Antibody Fv variants against a Bacteriovoracales flagellar operon protein

The target was a flagellar operon protein from Bacteriovoracales, possibly a single domain of it. The site covered its N-terminal loop, neighbouring helices with their connecting loop, and a small patch on its strands.

Target sequence: MERVTHQLTISKHAKKRLLERQIHFSENDYSRLNEAAHKLKLKGVKESLVITDDAAFILDIDRYCLITAVNKDELSDNIFTKIDATMIL

Starting Fv: VH: QVQLVQSGAEVKKPGSSVKVSCKASGGIFSSFPIHWVRQAPGQGLEWMGEILPSLGDTDYNQRFKGRVTITADESTSTAYMELSSLRSEDTAVYYCARLYVATGDGPIDIWGQGTLVTVSS VL: DIVMTQTPLSLSVTPGQPASISCRSSQSVEDDYGDNLLHWYLQKPGQSPQLLIYEADDRFSGVPDRFSGSGSGTDFTLKISRVEAEDVGVYYCMQNLYLPLTFGQGTKLEIK

Predicted complex (target, then binder):
């Protein structure tokens, strides 16, 4: 059974983090992450850190899901242990 | 606000093809998937396929056995669905749609007005 | 393909009374993060479908709070606490976890 891969799912956890951390998640942000997830899937990536001007997003590429988000200002304080790739947008 | 406006109704003979257009306005075209869904008279909804316009990448419902081709033109913000080898059971209203997107401005789910395609001899 | 089965296929409700529609999927539509990719649409007579509930229990923007969704995995329910005349139409559940996207067969709601 093949998963949907052109429509990135935003987990309830990620939605909560976006609100709590006051990370703006516009129509443009979704579009850029959705395109990034597709490109990363073609490269065989399983879990990725995607960095924008304002935030960093952790994507599960196999399941096509945004798992969580952090403010870019706090990025240096975080440890990411299972990231196959990093993409800077 | 994003709007999807479809081409007008068509009457076709069996064995021919139809190409329905779906023009997006008021939003980002290229990085959002566009889906095609059809509805035969008095029947339910049937997903046909989708395209991600920026990459030209598609997914198709195998029920159509390769008779469906979905394309997009970024320069005109228009997606197309072509159904070939038409049969009378292909008589339906064809919708394009953008499925749910969570944004800072609220969720978005947008459908075109539908295009009636009638196949009769 | 994941088969989405709705019950009932038709219902007739006195205005002000509740209504309940069931959707059962042939396989779980819950993803690995606990999110249910099950959505409810209403198609009013002569109109395009419109989203009511996404991800099993979240109301779409502008949808009245008399509409609610619940359930997980394979069993889902849409409830209307007090049916109004404008609620007439056909209700569909839809899953988008796996390809192809599939809809239930629809539930026609009428006013008695």
């Amino acid at each position: 059974m093949e998963r949907v891969t052109h429509q990135l799912t935003i987990s309830k956890h990620a939605k909560k983090r976006l609100l709590e951390r006051q990370i703006h998640f516009s129509e443009n942000d979704y579009s850029r992450l959705n395109e990034a997830a597709h490109k990363l899937k073609l490269k065989g990536v399983k879990e990725s850190l995607v960095i924008t001007d304002d935030a960093a997003f952790i994507l599960d590429i196999d399941r096509y899901c945004l798992i969580t988000a952090v403010n870019k200002d706090e990025l240096s304080d975080n440890i990411f242990t299972k990231i196959d790739a990093t993409m800077i947008l | 606000q994003v709007q999807l406006v479809q081409s007008g109704a068509e009457v076709k003979k069996p064995g021919s093809s139809v190409k329905v257009s779906c023009k997006a306005s008021g939003g980002i075209f290229s990085s959002f998937p566009i889906h095609w869904v059809r509805q035969a008279p008095g029947q339910g909804l049937e997903w046909m396929g989708e395209i991600l316009p920026s990459l030209g990448d598609t997914d198709y419902n195998q029920r159509f056995k390769g008779r469906v081709t979905i394309t997009a033109d970024e320069s005109t913000s228009t997606a197309y669905m072509e159904l070939s080898s038409l049969r009378s059971e292909d008589t339906a209203v064809y919708y394009c749609a953008r499925l749910y997107v969570a944004t800072g401005d609220g969720p978005i789910d947008i459908w075109g007005q539908g295009t009636l395609v009638t196949v009769s001899s | 393909d994941i088969v989405m089965t709705q019950t009932p296929l038709s219902l007739s409700v006195t205005p002000g009374q509740p209504a309940s529609i069931s959707c059962r999927s042939s396989q779980s539509v819950e993803d690995d993060y606990g999110d249910n990719l099950l959505h409810w649409y209403l198609q009013k007579p002569g109109q395009s479908p419109q989203l009511l509930i996404y991800e099993a229990d979240d109301r779409f923007s502008g949808v009245p709070d008399r509409f609610s969704g619940s359930g997980s995995g394979t069993d889902f329910t849409l409830k209307i606490s007090r049916v109004e005349a404008e609620d007439v139409g056909v209700y569909y559940c839809m899953q988008n976890l796996y390809l192809p996207l599939t809809f239930g067969q629809g539930t026609k709601l009428e006013i008695k």

Binder residues carry H: for the heavy chain or L: for the light chain, and residues without a prefix belong to the target. Numbering is sequential along each chain and follows no antibody scheme. All structures and effects described here were computed, and none was confirmed by experiment. Each trial was made from and compared with the reference, meaning the best design up to that point.

Trial 1, H:P33D + L:Y33K, came out far behind in the prediction. In the reference, H:Pro33 in CDR-H1 rested against target His6 and Gln7, while L:Tyr33 in CDR-L1 hydrogen-bonded to Asp60 and lay against Arg63, Cys65 and Ile67. The variant could not be placed reliably. Putting charges at two closely fitted positions was a plausible cause, but their separate costs were unknown.

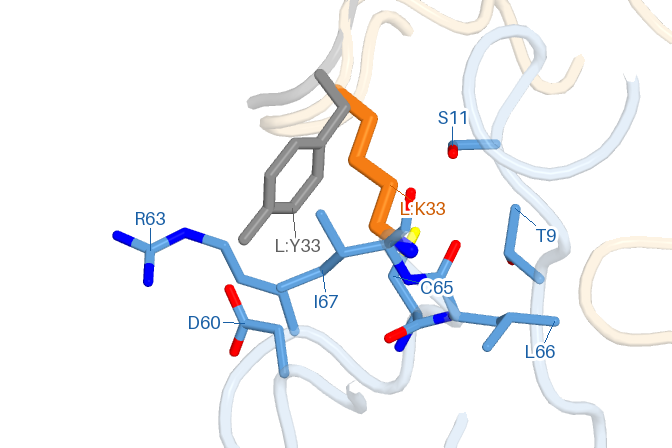
L:Y33K overlaid on the earlier design's pose near target Asp60, Arg63, Cys65 and Ile67, with the old side chain gray, the new one orange and target residues blue. Each close-up shows one of several predicted models, with close polar atoms joined by dashes; the description keeps to bonds found in a majority of the models.

Trial 2 combined H:G104L + L:Y33N, and the predicted effect was negative. In CDR-H3, H:Leu104 kept the glycine's backbone hydrogen bond with Phe25 and added nonpolar contact with Leu18, Leu19 and Phe25. L:Asn33 reached Ser11 and bonded to Arg63, but gave up Asp60, Cys65 and Ile67. Losing the tyrosine may have outweighed anything the leucine offered.

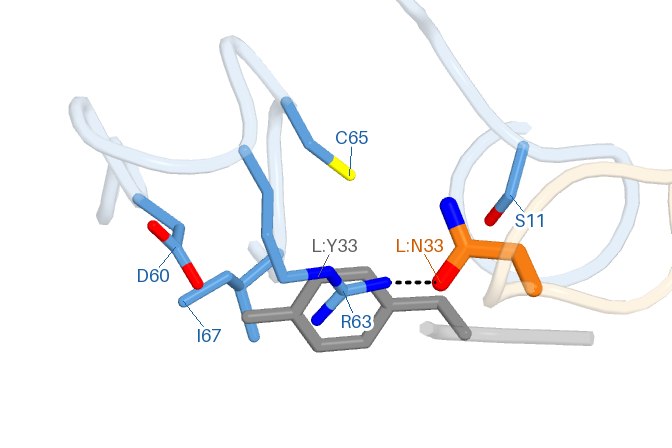
L:Y33N beside target Ser11, Asp60, Arg63, Cys65 and Ile67.

With L:Y33R + L:D35N in trial 3, the modelled interface deteriorated sharply. L:Asp35 had sat against Ser11 and Lys12, hydrogen-bonding to the Lys12 backbone, so this pair altered two CDR-L1 attachment points at once. No trustworthy arrangement of the complex emerged, leaving the contacts of the new residues unknown.

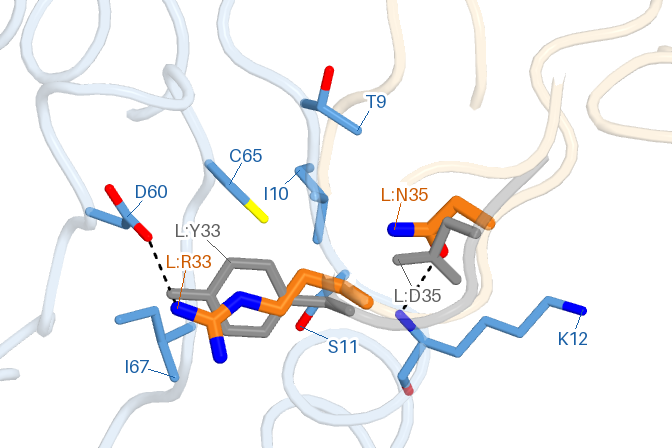
L:Y33R + L:D35N with target Ser11, Lys12, Asp60, Cys65 and Ile67.

Trial 4, L:L97G + L:Y98F in CDR-L3, was expected to hurt. L:Leu97 had held Arg3 and Val4 through backbone hydrogen bonds, and L:Tyr98 had covered Met1 and Arg3. Both replacements only grazed the target's N-terminus. Glycine may have made the loop too flexible to keep that backbone pairing, though it was not tested alone.

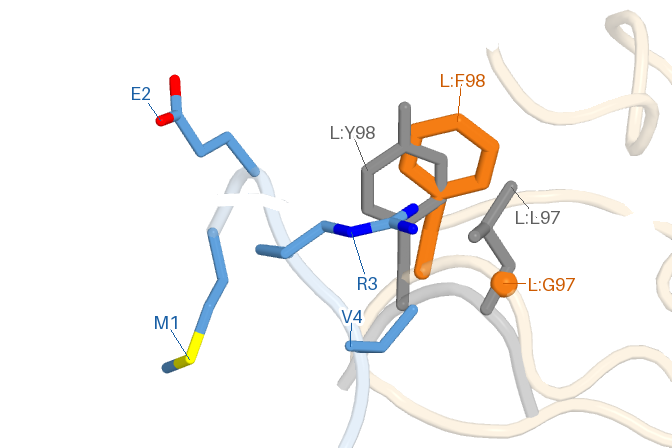
L:L97G + L:Y98F along target Met1 to Val4.

In trial 5, H:L99S + L:Y54D came out behind in the prediction. H:Leu99 in CDR-H3 had made only marginal contact with Gln7, as had framework residue L:Tyr54 with Lys15, and the variant's placement was uncertain. Such slight contacts did not explain the loss. Either residue may have supported the antibody's own loops.

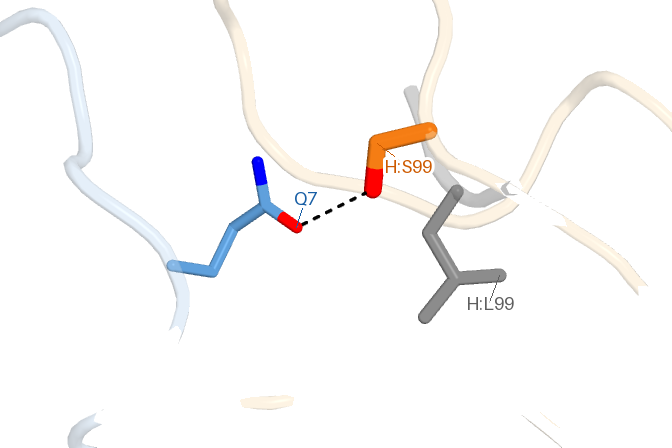
H:L99S near target Gln7.

Trial 6, H:Y100W in CDR-H3, left the prediction about level. The tyrosine had hydrogen-bonded to Lys15, whereas the tryptophan bonded through its backbone to Gln7. Elsewhere, contacts with Asn34 and His38 appeared and the salt bridge from L:Asp57 to Lys12 disappeared. Gains and losses apparently cancelled, and the starting design remained the reference.

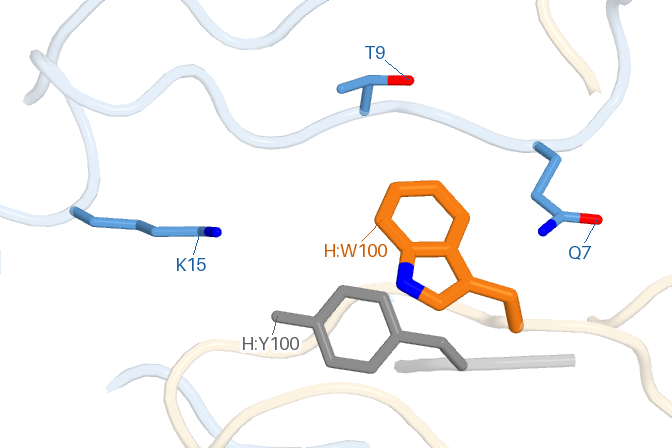
H:Y100W with target Gln7, Thr9 and Lys15.

Trial 7 made H:L55F in CDR-H2, and the modelled interface improved. Leucine had reached only His38, but phenylalanine lay across Glu35, His38, Lys39 and Leu42. The broad ring probably suited this helix face because even charged residues offer nonpolar surface along their carbon stems. H:Ser31 also gained hydrogen bonds to target Ser31 and Asn34. This variant became the reference.

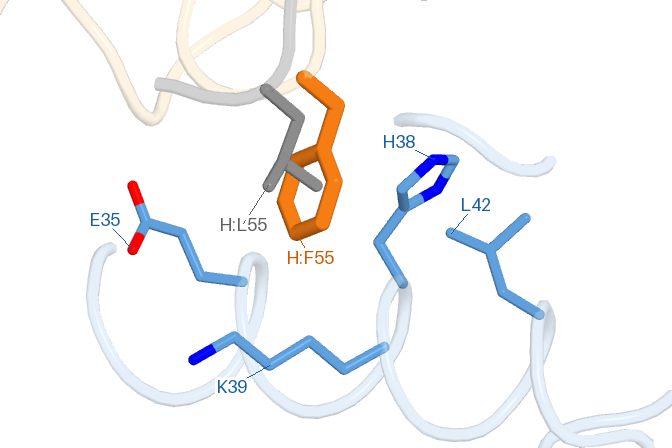
H:L55F beside target Glu35, His38, Lys39 and Leu42.

For trial 8, L:Y98R, the predicted effect was strongly negative. Arginine formed a salt bridge with Glu2 but abandoned the tyrosine's contacts with Met1 and Arg3, and L:Ile2 lost Met1 too. A charge pair near a chain end was apparently a poor substitute for aromatic coverage, and the nearby Arg3 may have disfavored another positive charge.

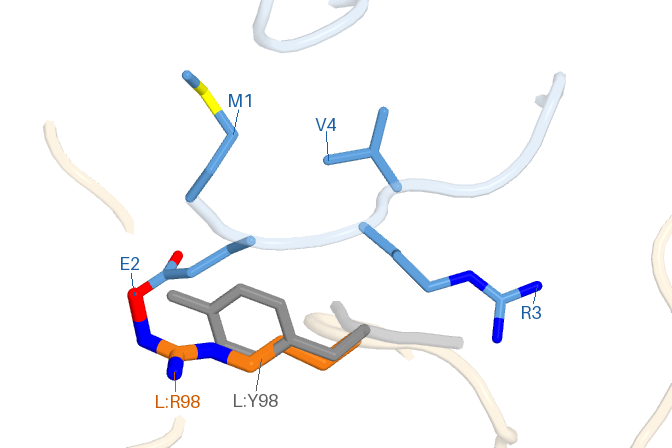
L:Y98R with target Met1, Glu2, Arg3 and Val4.

Trial 9, H:G104T + H:D105K, came out ahead in the prediction. H:Thr104 preserved the backbone pairing with Phe25, added a side-chain hydrogen bond to that backbone, and nestled against Leu18 and Phe25. H:Lys105 merely brushed His24, where the aspartate had engaged Ser26 and Glu27, while H:Arg98 gained a salt bridge to Glu27. Threonine's hydroxyl and methyl seemed well matched to this mixed surface, but neither mutation was isolated. Both were carried forward.

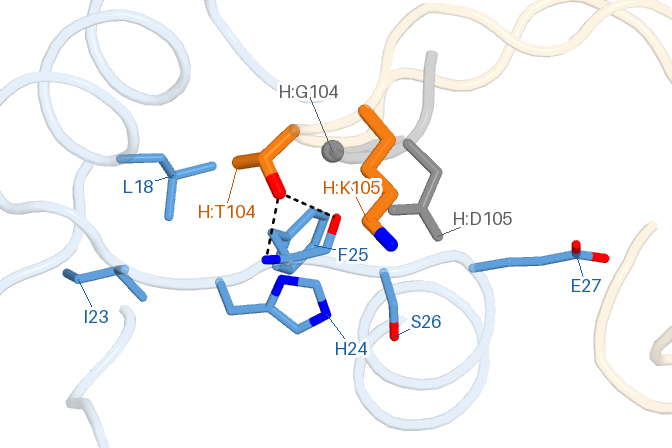
H:G104T + H:D105K near target Leu18 and Ile23 to Glu27.

The modelled interface deteriorated greatly in trial 10, H:T103S + H:T104S. H:Ser103 lost the threonine's contact with Ser26. H:Ser104 still touched Phe25 and bonded to it through its hydroxyl, but lost Leu18 and the backbone pairing. The H:Arg98 salt bridge also went. Removing both branched side chains may have loosened the tip of CDR-H3.

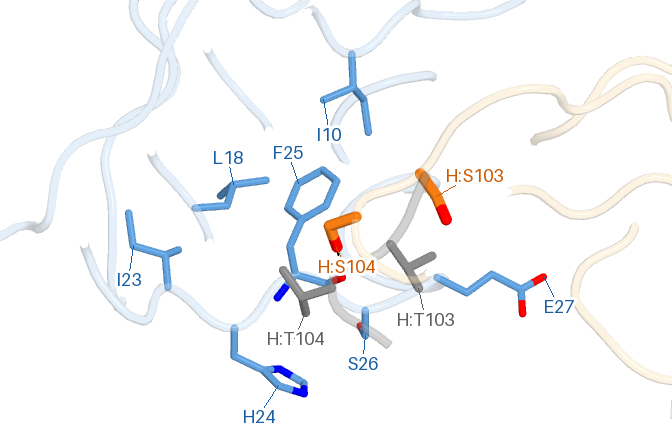
H:T103S + H:T104S with target Ile10, Leu18, Phe25, Ser26 and Glu27.

Trial 11, H:F55R, was expected to hurt badly. Arginine made a salt bridge to Glu35 and a hydrogen bond to His38, yet left Lys39 and Leu42 uncovered, and H:Glu50 and H:Leu52 lost interactions with His6. As in trial 8, a new charge pair did not appear to repay the loss of a ring.

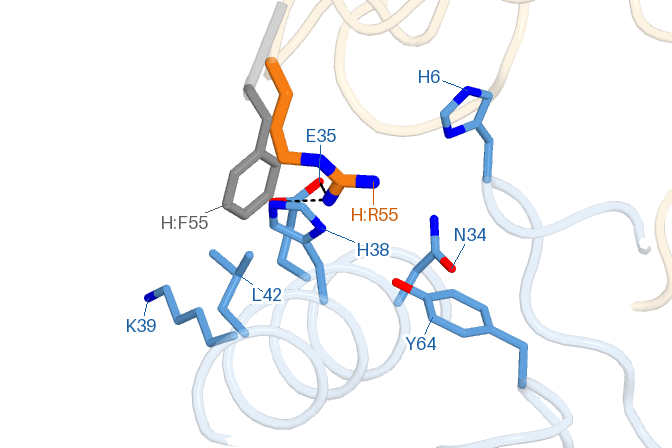
H:F55R near target His6, Glu35, His38, Lys39 and Leu42.

In trial 12, L:N96W + L:L99Y had an essentially neutral predicted effect. L:Trp96 remained at the fringe of the interface, like the asparagine before it. L:Tyr99 kept the leucine's backbone bond with Glu2 and its contacts from Glu2 to Val4, adding a hydrogen bond to the Thr5 backbone. The extra bulk seemed tolerated without benefit, and neither mutation was kept.

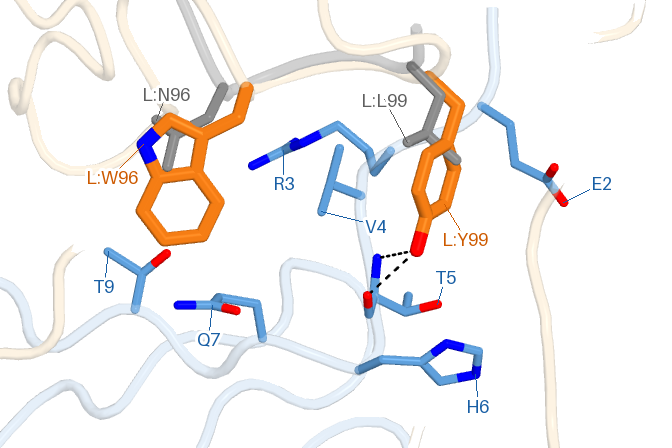
L:N96W + L:L99Y along target Glu2 to Gln7 and Thr9.

Trial 13, L:Y33F, fell behind the reference in the prediction. The ring still met Asp60, Cys65 and Ile67, and also touched Arg63, but could no longer hydrogen-bond to Asp60. Since only the hydroxyl had been removed, that bond was probably a real part of the tyrosine's contribution.

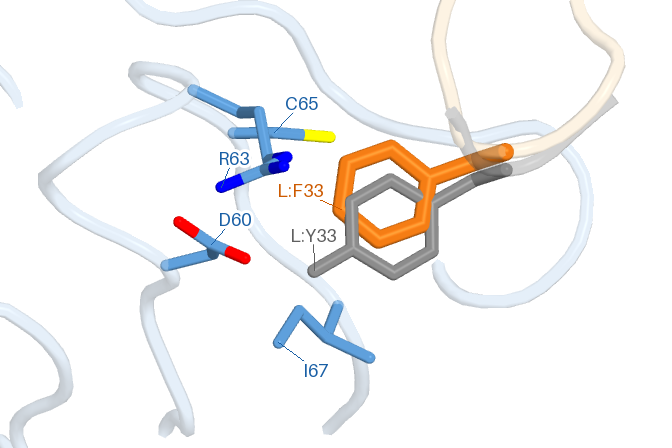
L:Y33F beside target Asp60, Arg63, Cys65 and Ile67.

Trial 14, H:V101F + L:L97E, made little difference to the prediction. H:Phe101 retained the valine's contact with Tyr30 and extended to Glu27. L:Glu97 exchanged the leucine's packing against Arg3 for a salt bridge while preserving the backbone bond with Val4. That bond may have mattered more than the side chain, although opposing effects could also have cancelled. The reference stayed unchanged.

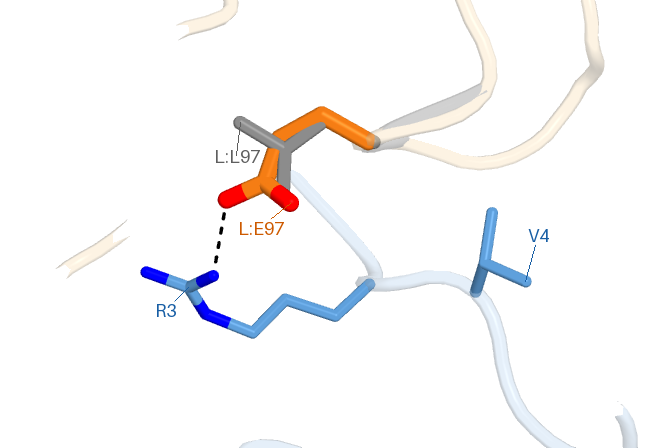
L:L97E with target Arg3 and Val4.

The predicted effect of trial 15, H:S31G + H:K105E, was positive. In CDR-H1, H:Ser31 had bonded to target Ser31 through its side chain and to Asn34 through its backbone. Glycine made backbone bonds to both and to Glu35, perhaps by letting the loop approach the helix more closely. H:Glu105 lay against His24 and hydrogen-bonded to it, where lysine had hardly reached, and H:Ser54 regained a bond to Glu35 lost in trial 9. The credit could not be divided, and both mutations entered the reference.

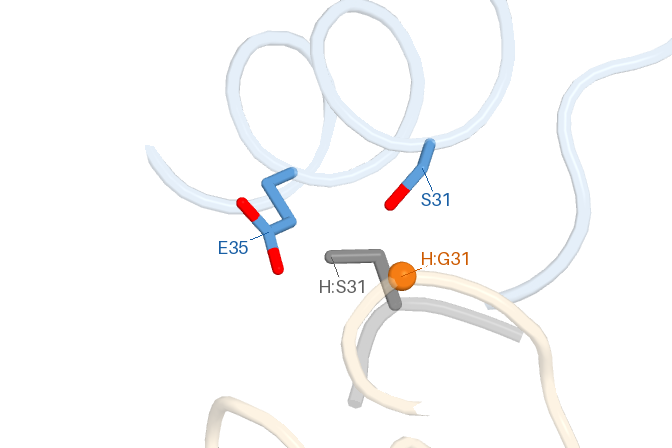
H:S31G beside target Ser31 and Glu35.

Trial 16, H:F55Y + H:T104S, came out about even in the prediction. H:Tyr55 covered the same helix face as phenylalanine and added a bond to the Glu35 backbone. H:Ser104 traded Leu18 for His24 but kept the threonine's hydrogen bonds to Phe25. These conservative changes apparently preserved what mattered, and they were not adopted.

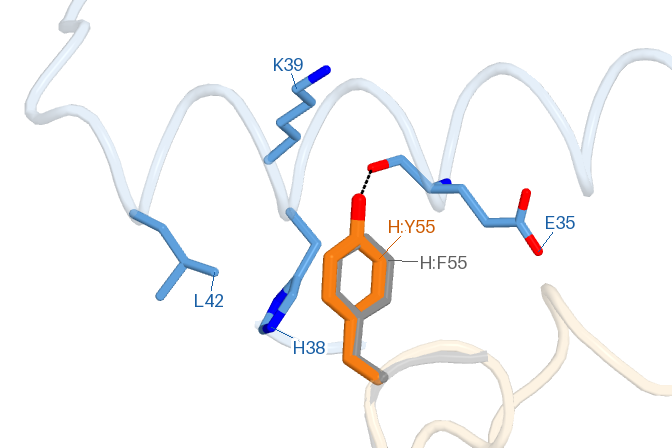
H:F55Y with target Glu35, His38, Lys39 and Leu42.

With H:T104S + H:E105D in trial 17, the modelled interface was about as good as before, and the reference stood. H:Ser104 again lost Leu18 but held its bonds to Phe25, while the shorter H:Asp105 lost the bond to His24. This suggested that the His24 bond was dispensable, and that the drop in trial 10 came from H:T103S or from the combination rather than from H:T104S alone.

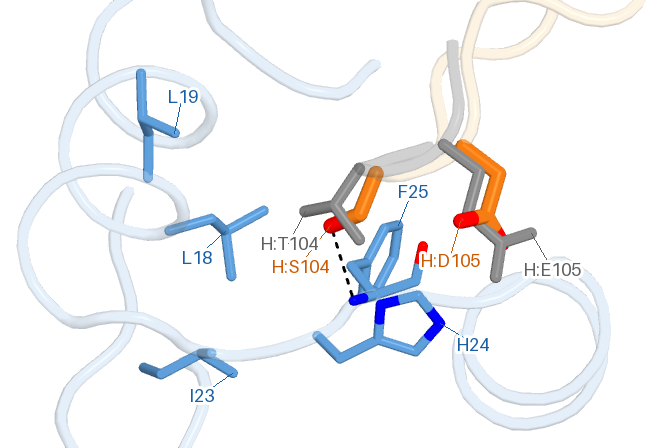
H:T104S + H:E105D near target Leu18, His24 and Phe25.

The best design overall was the variant from trial 15, which differed from the start by H:S31G + H:L55F + H:G104T + H:D105E. It came out far ahead of the start in the prediction, with a confidently modelled interface.

Final Fv: VH: QVQLVQSGAEVKKPGSSVKVSCKASGGIFSGFPIHWVRQAPGQGLEWMGEILPSFGDTDYNQRFKGRVTITADESTSTAYMELSSLRSEDTAVYYCARLYVATTEGPIDIWGQGTLVTVSS VL: DIVMTQTPLSLSVTPGQPASISCRSSQSVEDDYGDNLLHWYLQKPGQSPQLLIYEADDRFSGVPDRFSGSGSGTDFTLKISRVEAEDVGVYYCMQNLYLPLTFGQGTKLEIK

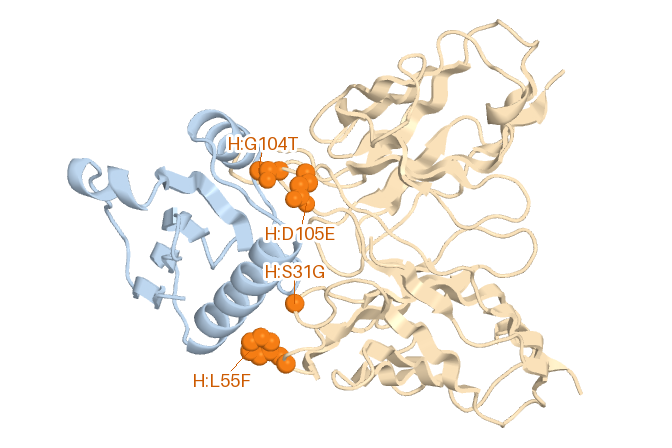
The whole final complex, with the target pale blue, the binder pale orange and the side chains that differ from the start as orange spheres.

Taken together, the predictions favored aromatic residues at three places: phenylalanine or tyrosine at H:55 across the helix face from Glu35 to Leu42, tyrosine at L:33 with its hydroxyl on Asp60, and tyrosine at L:98 over Met1 and Arg3. They also favored backbone pairing, both from L:97 and L:99 to the target's N-terminus and from H:104 to Phe25. A small hydroxyl side chain suited H:104, with H:Thr103 retained beside it. Glycine at H:31 and glutamate at H:105 were favored as a pair, although aspartate also appeared acceptable at H:105.

The predictions argued against trading the aromatic residues for charged or small polar ones, even when a salt bridge resulted. Variants with glycine at L:97, serines at both H:103 and H:104, or polar replacements for H:Leu99 and L:Tyr54 together also fell behind, while those with extra bulk at L:96, L:99, H:100 or H:101 brought no predicted gain.